The binder covers a mostly helical surface of a YjgF-like protein from leotiomyceta, where nonpolar patches lie among charged and amide side chains, with loops around the rim. The binder is an 87-residue miniprotein. All structures and binding outcomes here are computed, not measured.

Target sequence: MKKYHSTTSPFEQRIGYYRAVRHGQQIFVSGTTAVDPTSPPSAPKILFPGDARQQAQVALTECIKAVQALGGKGAESIVRVRMFVARNDICGDVGEGFRQVLGKQNGEEFGAAATMIVVHDGFIDRDMLVEIEVDAIV

Starting binder: GRLRLTEEEAEDLKVFARLFLRGMGEIVVPLYYFAQILERISKRAGGKLPSEFAELAAKAAKAVKAGKYSEEDIAEFKEFVRRALSQ

On the binder's first helix, V15, R18 and L19 meet target residues including T61, K65, V101 and F110, while R22 pairs with target E108. In the following loop, E26 pairs with target R53. The second helix lays V28, V29, Y32 and Y33 across target L47, F48 and the helix running through Q54 and E62. This design begins as the current lead.

Trial 1 is E11→D + Y33→E, and its predicted interaction loses much of the lead's strength. Binder E11 only grazes target Q68, whereas Y33 rests against target T61 and E62 and hydrogen-bonds to E62 and the V58 backbone. The variant cannot be placed reliably. Trading the ring for a negative charge beside target E62 is the likelier cause, though the mutations are not tested separately.

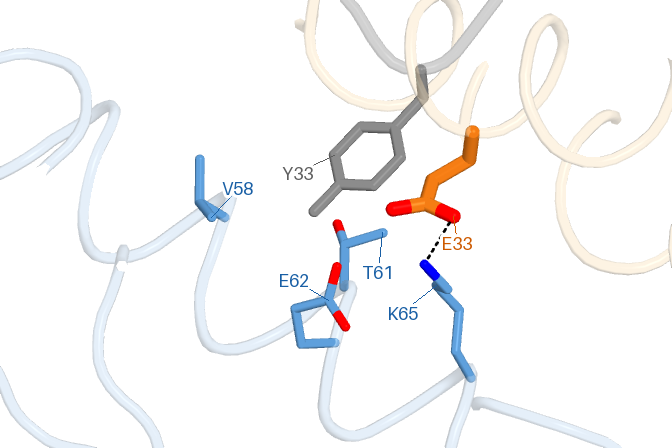
Binder Y33→E near target V58, T61, E62 and K65, with the old side chain gray, the new one orange and target residues blue. Each close-up shows one of several predicted models, with close polar atoms joined by dashes; the text counts only contacts that most of the models share.

Trial 2, R18→N + V29→A, has a far looser modelled grip than the lead. Binder R18 touches target A75 and F110 and hydrogen-bonds to the V101 backbone, while V29 sits among target F48, Q54, Q57 and V58. No dependable binding mode emerges for the variant. Both replacements are shorter, so either may fall short of its partners.

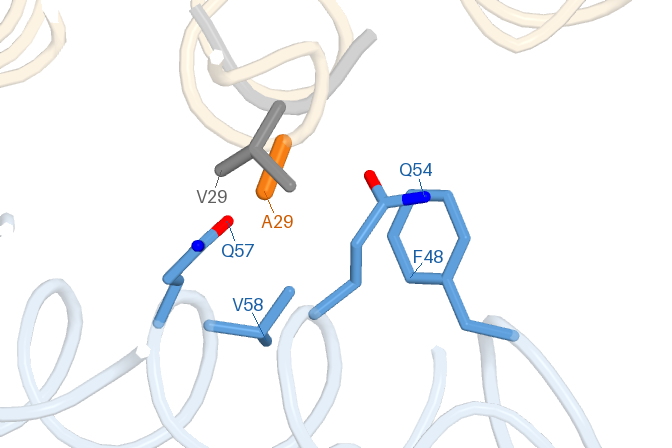
Binder V29→A among target F48, Q54, Q57 and V58.

Trial 3 is V29→L alone, and the computed binding call is greatly weakened. Leucine keeps the nonpolar character that suits target F48 and V58, yet the binder finds no settled position. It is longer than valine and branches farther from the backbone, which suggests that shape matters in this niche.

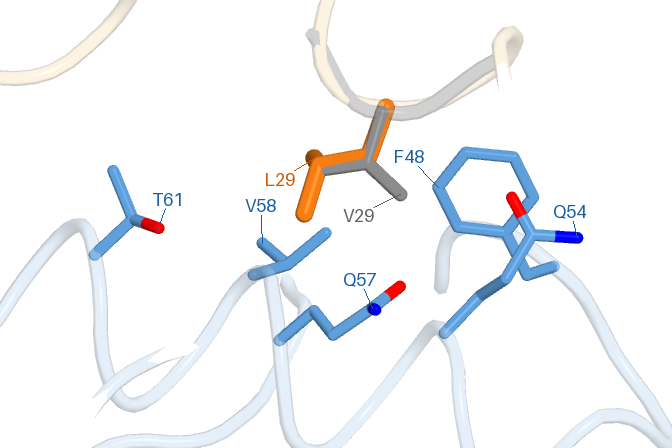
Binder V29→L with target F48, Q54, Q57, V58 and T61.

Trial 4, Q36→D, is expected to bind much more weakly than the lead. Binder Q36, on the second helix, has no persistent target contact, and the variant's placement is uncertain, so contacts do not explain the loss. Aspartate's low helix propensity or its added charge might contribute.

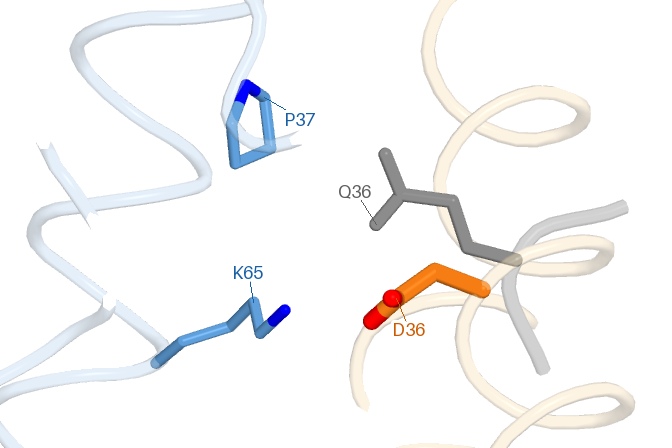
Binder Q36→D with target P37 and K65.

In trial 5, E26→R, the predicted interaction loses a great deal of strength. The binder's loop glutamate forms a salt bridge with target R53, and arginine leaves the complex without a reliable arrangement. Turning an attractive charge pair into a repulsive one is a plausible reason.

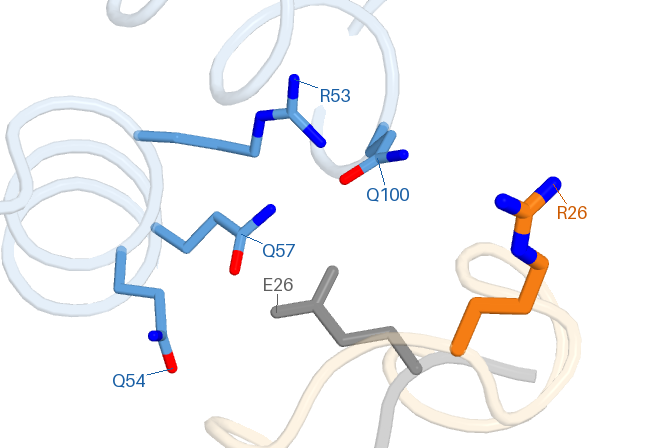
Binder E26→R beside target R53, Q54, Q57 and Q100.

Trial 6, L19→Y, gives a much looser computed grip. Binder L19 lies against target T61 and V101, small branched side chains that suit an aliphatic partner. Tyrosine's rigid ring and polar tip may fit poorly there, although the variant is too uncertainly placed to show a specific clash.

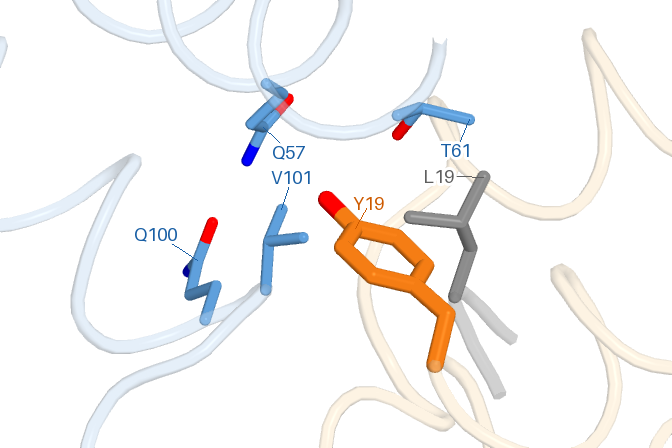
Binder L19→Y, laid onto the earlier design's pose, with target Q57, T61, Q100 and V101.

For trial 7, D12→Y + E26→N, the prediction is sharply weakened binding. Binder D12, on the first helix, only brushes target K65, while E26 holds the bridge to target R53. Each mutation removes a negative charge near a positive target residue, and either could explain why no trustworthy complex emerges. The starting design remains the current lead.

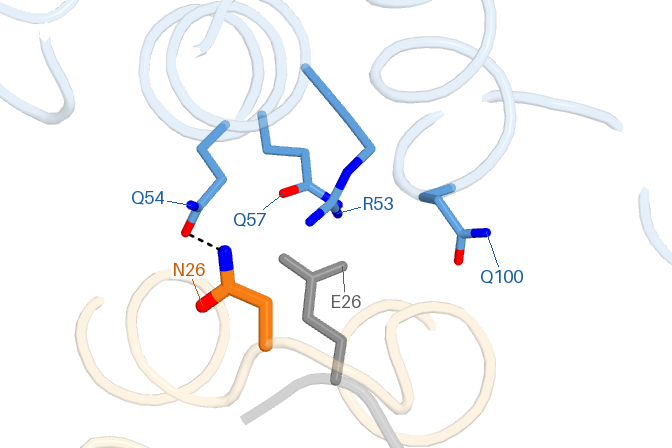
Binder E26→N with target R53, Q54, Q57 and Q100.

Trial 8, E8→Q + G25→L, is expected to bind more strongly than the lead. Binder position 8 makes no lasting contact before or after. In the loop, leucine now leans on target Q57, where glycine had no side chain to offer. The binder also shifts: D12 gains a salt bridge to target K65, R22 gains one to target E76, L19 moves from target T61 and V101 to I64, and R18 loses its hydrogen bond to the target V101 backbone. The added packing and reseating plausibly explain the gain, though L25 is not tested alone. Both mutations carry forward into the current lead.

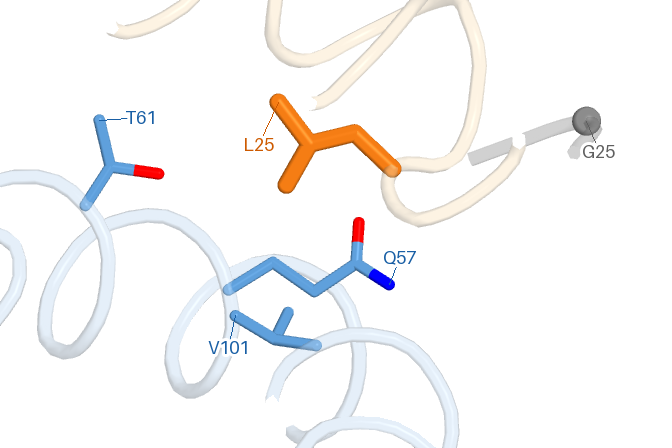
Binder G25→L, with the old binder laid onto the new pose, near target Q57, T61 and V101.

In trial 9, M24→R, the predicted interaction gains strength over the new lead. The binder's loop methionine touches target V101, N106 and F110. Arginine keeps V101 and F110, adds Q100 and Q105, hydrogen-bonds to the target backbone at Q100, V101 and G103, and forms a salt bridge with target E108. A target helix ends here, and such ends expose carbonyl oxygens that suit a positive hydrogen-bond donor, while arginine's long stem can replace some of methionine's packing. This apparently outweighs binder R22 losing target E76 and F110. R24 joins the current lead.

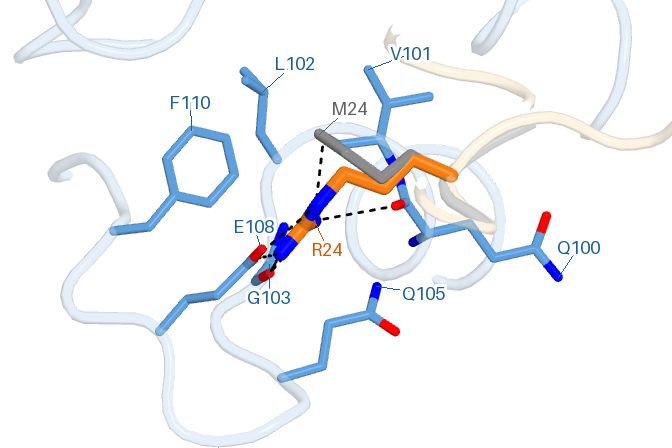
Binder M24→R with target Q100, V101, G103, Q105, E108 and F110.

Trial 10, V28→L + G67→Q, tightens the modelled grip. Binder L28 meets the same target residues as valine, F48 and Q54, perhaps covering the aromatic ring more fully. Loop position 67 goes from no steady contact to skimming target F48, P49 and D51. Elsewhere, binder V64 on the third helix settles against target F48, and the binder's G23 backbone gains a hydrogen bond to target Q100. Better burial of F48 is a reasonable explanation, but the credit cannot be divided. Both mutations enter the current lead.

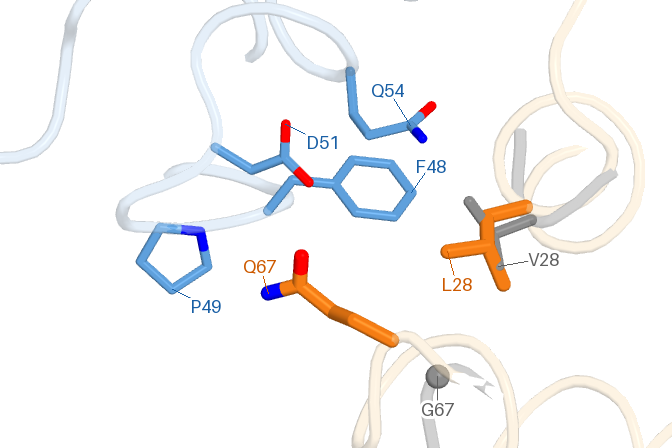
Binder V28→L + G67→Q around target F48, P49, D51 and Q54.

Trial 11 is A17→L + E26→T, with a computed call of much weaker binding. Binder position 17, on the first helix, has no stable contact in either form. Threonine keeps the backbone hydrogen bond to target Q57 and adds hydrogen bonds to Q54 and Q57, but gives up the R53 salt bridge and the contact with Q100. Binder L25 and Y32 gain hydrogen bonds to target Q100 and D36, respectively, while Y33 loses its bond to the target V58 backbone. The neutral bonds seem a poor substitute for the charge pair, though L17 may share the blame.

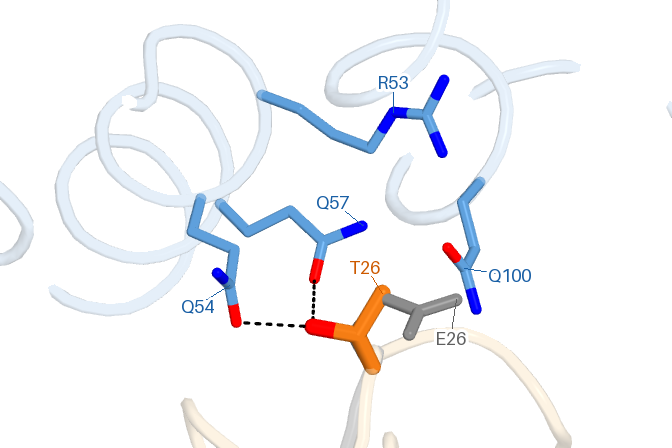
Binder E26→T beside target R53, Q54, Q57 and Q100.

Trial 12, V15→M, is predicted to bind far more weakly than the lead. Binder V15 sits against target I64 and K65. Methionine keeps both and reaches Q68, but the salt bridge from binder D12 to target K65 disappears. The longer side chain may disturb that pairing, so that a wider contact comes at a net cost.

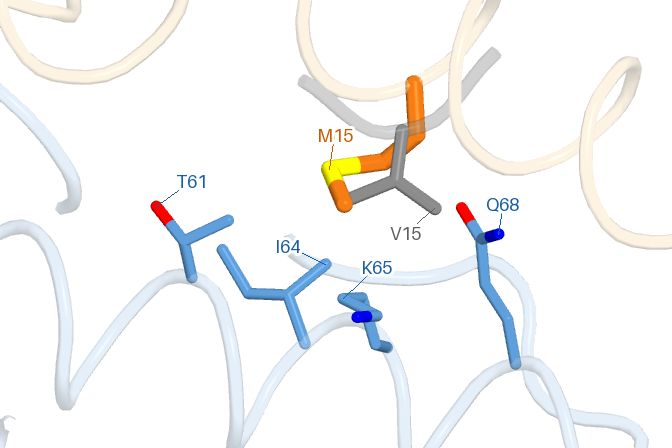
Binder V15→M with target T61, I64, K65 and Q68.

In trial 13, E39→R, the computed interaction keeps roughly the strength of the lead. Binder E39, on the second helix, has no regular partner, and arginine only just reaches target T38. The position seems too peripheral for the charge reversal to matter much. The mutation is not kept.

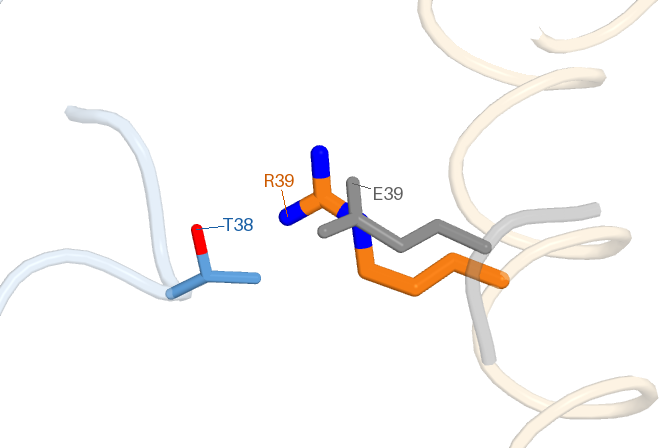
Binder E39→R near target T38.

Trial 14, V15→M + Q36→D, has a far looser predicted grip. In the lead, binder V15 contacts target I64 and K65, and binder Q36 lightly touches the target loop at D36, P37 and T38. The variant has no well-defined placement. Each mutation was already unfavorable alone, Q36→D in the starting design, and an aspartate near the target's own D36 might add repulsion.

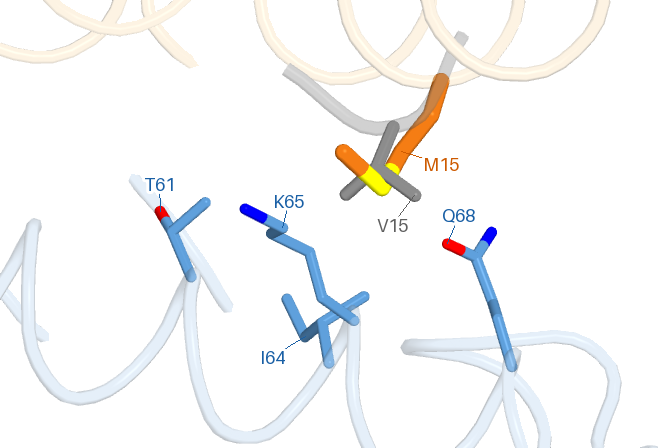
Binder V15→M alongside target T61, I64, K65 and Q68.

For trial 15, E39→R + Y69→I, modelled binding is greatly weakened. Neither binder position contacts the target steadily, before or after. Binder V29 picks up target F48 and Q54, while G23 loses its backbone hydrogen bond to target Q100. Since E39→R alone changes little, suspicion falls on Y69→I or the combination. The contacts explain little, but the loop tyrosine may support the binder's own fold.

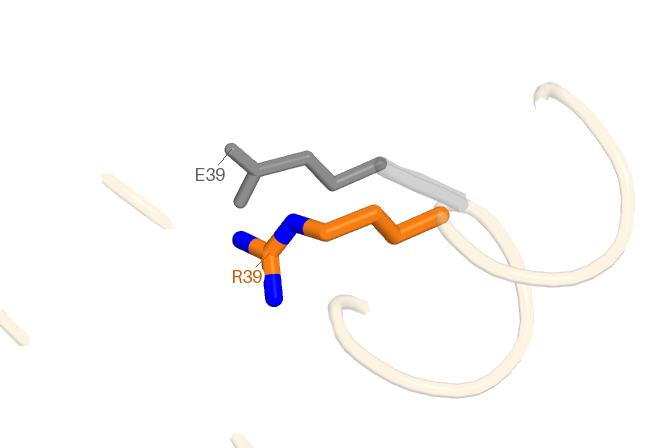
Binder E39→R, with no target residue close enough to be drawn.

Trial 16, E26→R + V64→H, is expected to bind much more weakly than the lead. Binder E26 engages target R53, Q57 and Q100, and binder V64 rests on target F48. The variant cannot be positioned with confidence. Arginine repeats the charge reversal of trial 5, and histidine may suit F48 less well than valine, though its separate effect is unknown.

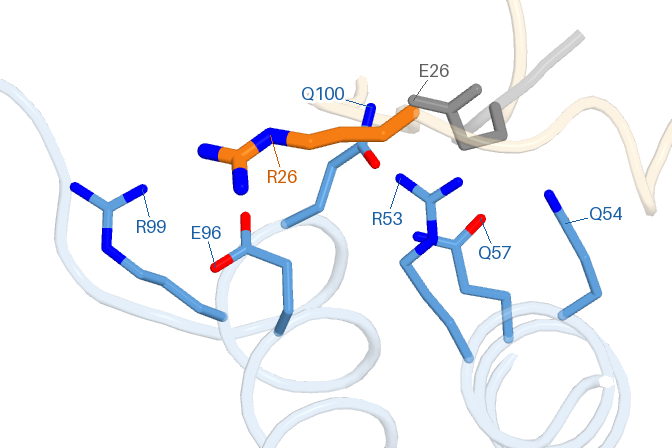
Binder E26→R, laid onto the earlier design's pose, with target R53, Q54, Q57, E96, R99 and Q100.

The best design overall is the lead from trial 10, carrying E8→Q + M24→R + G25→L + V28→L + G67→Q. It is predicted to bind far better than the start, and its interface is modelled with confidence.

Final binder: GRLRLTEQEAEDLKVFARLFLRGRLEILVPLYYFAQILERISKRAGGKLPSEFAELAAKAAKAVKAQKYSEEDIAEFKEFVRRALSQ

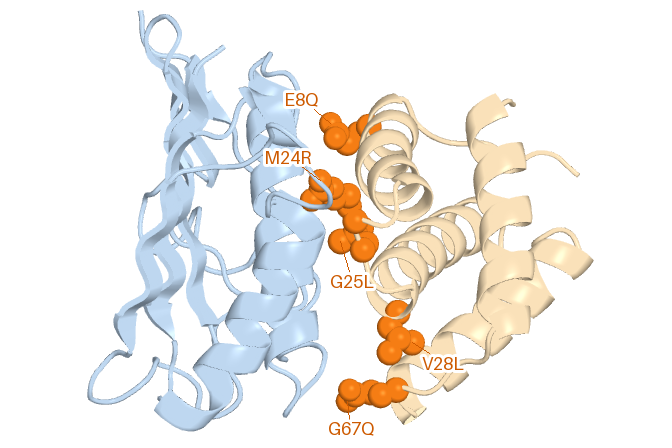
The whole final complex, with the target pale blue, the binder pale orange and side chains that differ from the start as orange spheres.

The predictions favor a binder whose loop after the first helix matches the target's charges. They favor arginine at 24, for target E108 and the backbone at Q100 and G103, and this is the only gain traced to a single mutation. Beside it, they favor leucine at 25 against target Q57 and glutamate at 26 against target R53.

Around this loop, the preferred packing puts binder L28 and V64 on target F48, V29 on target V58, and Y32 on target L47. Binder Y33 supplies a ring against target T61 and E62, along with hydrogen bonds. On the first helix, a compact V15 meets target I64 and K65 while an acidic D12 pairs with that lysine.

The predictions argue against giving up the negative charge at binder position 26, against the larger side chains tried at 15, 19 and 29, and against aspartate at 36. Replacing binder Y33 or Y69 also looks risky, although that evidence comes only from paired mutations.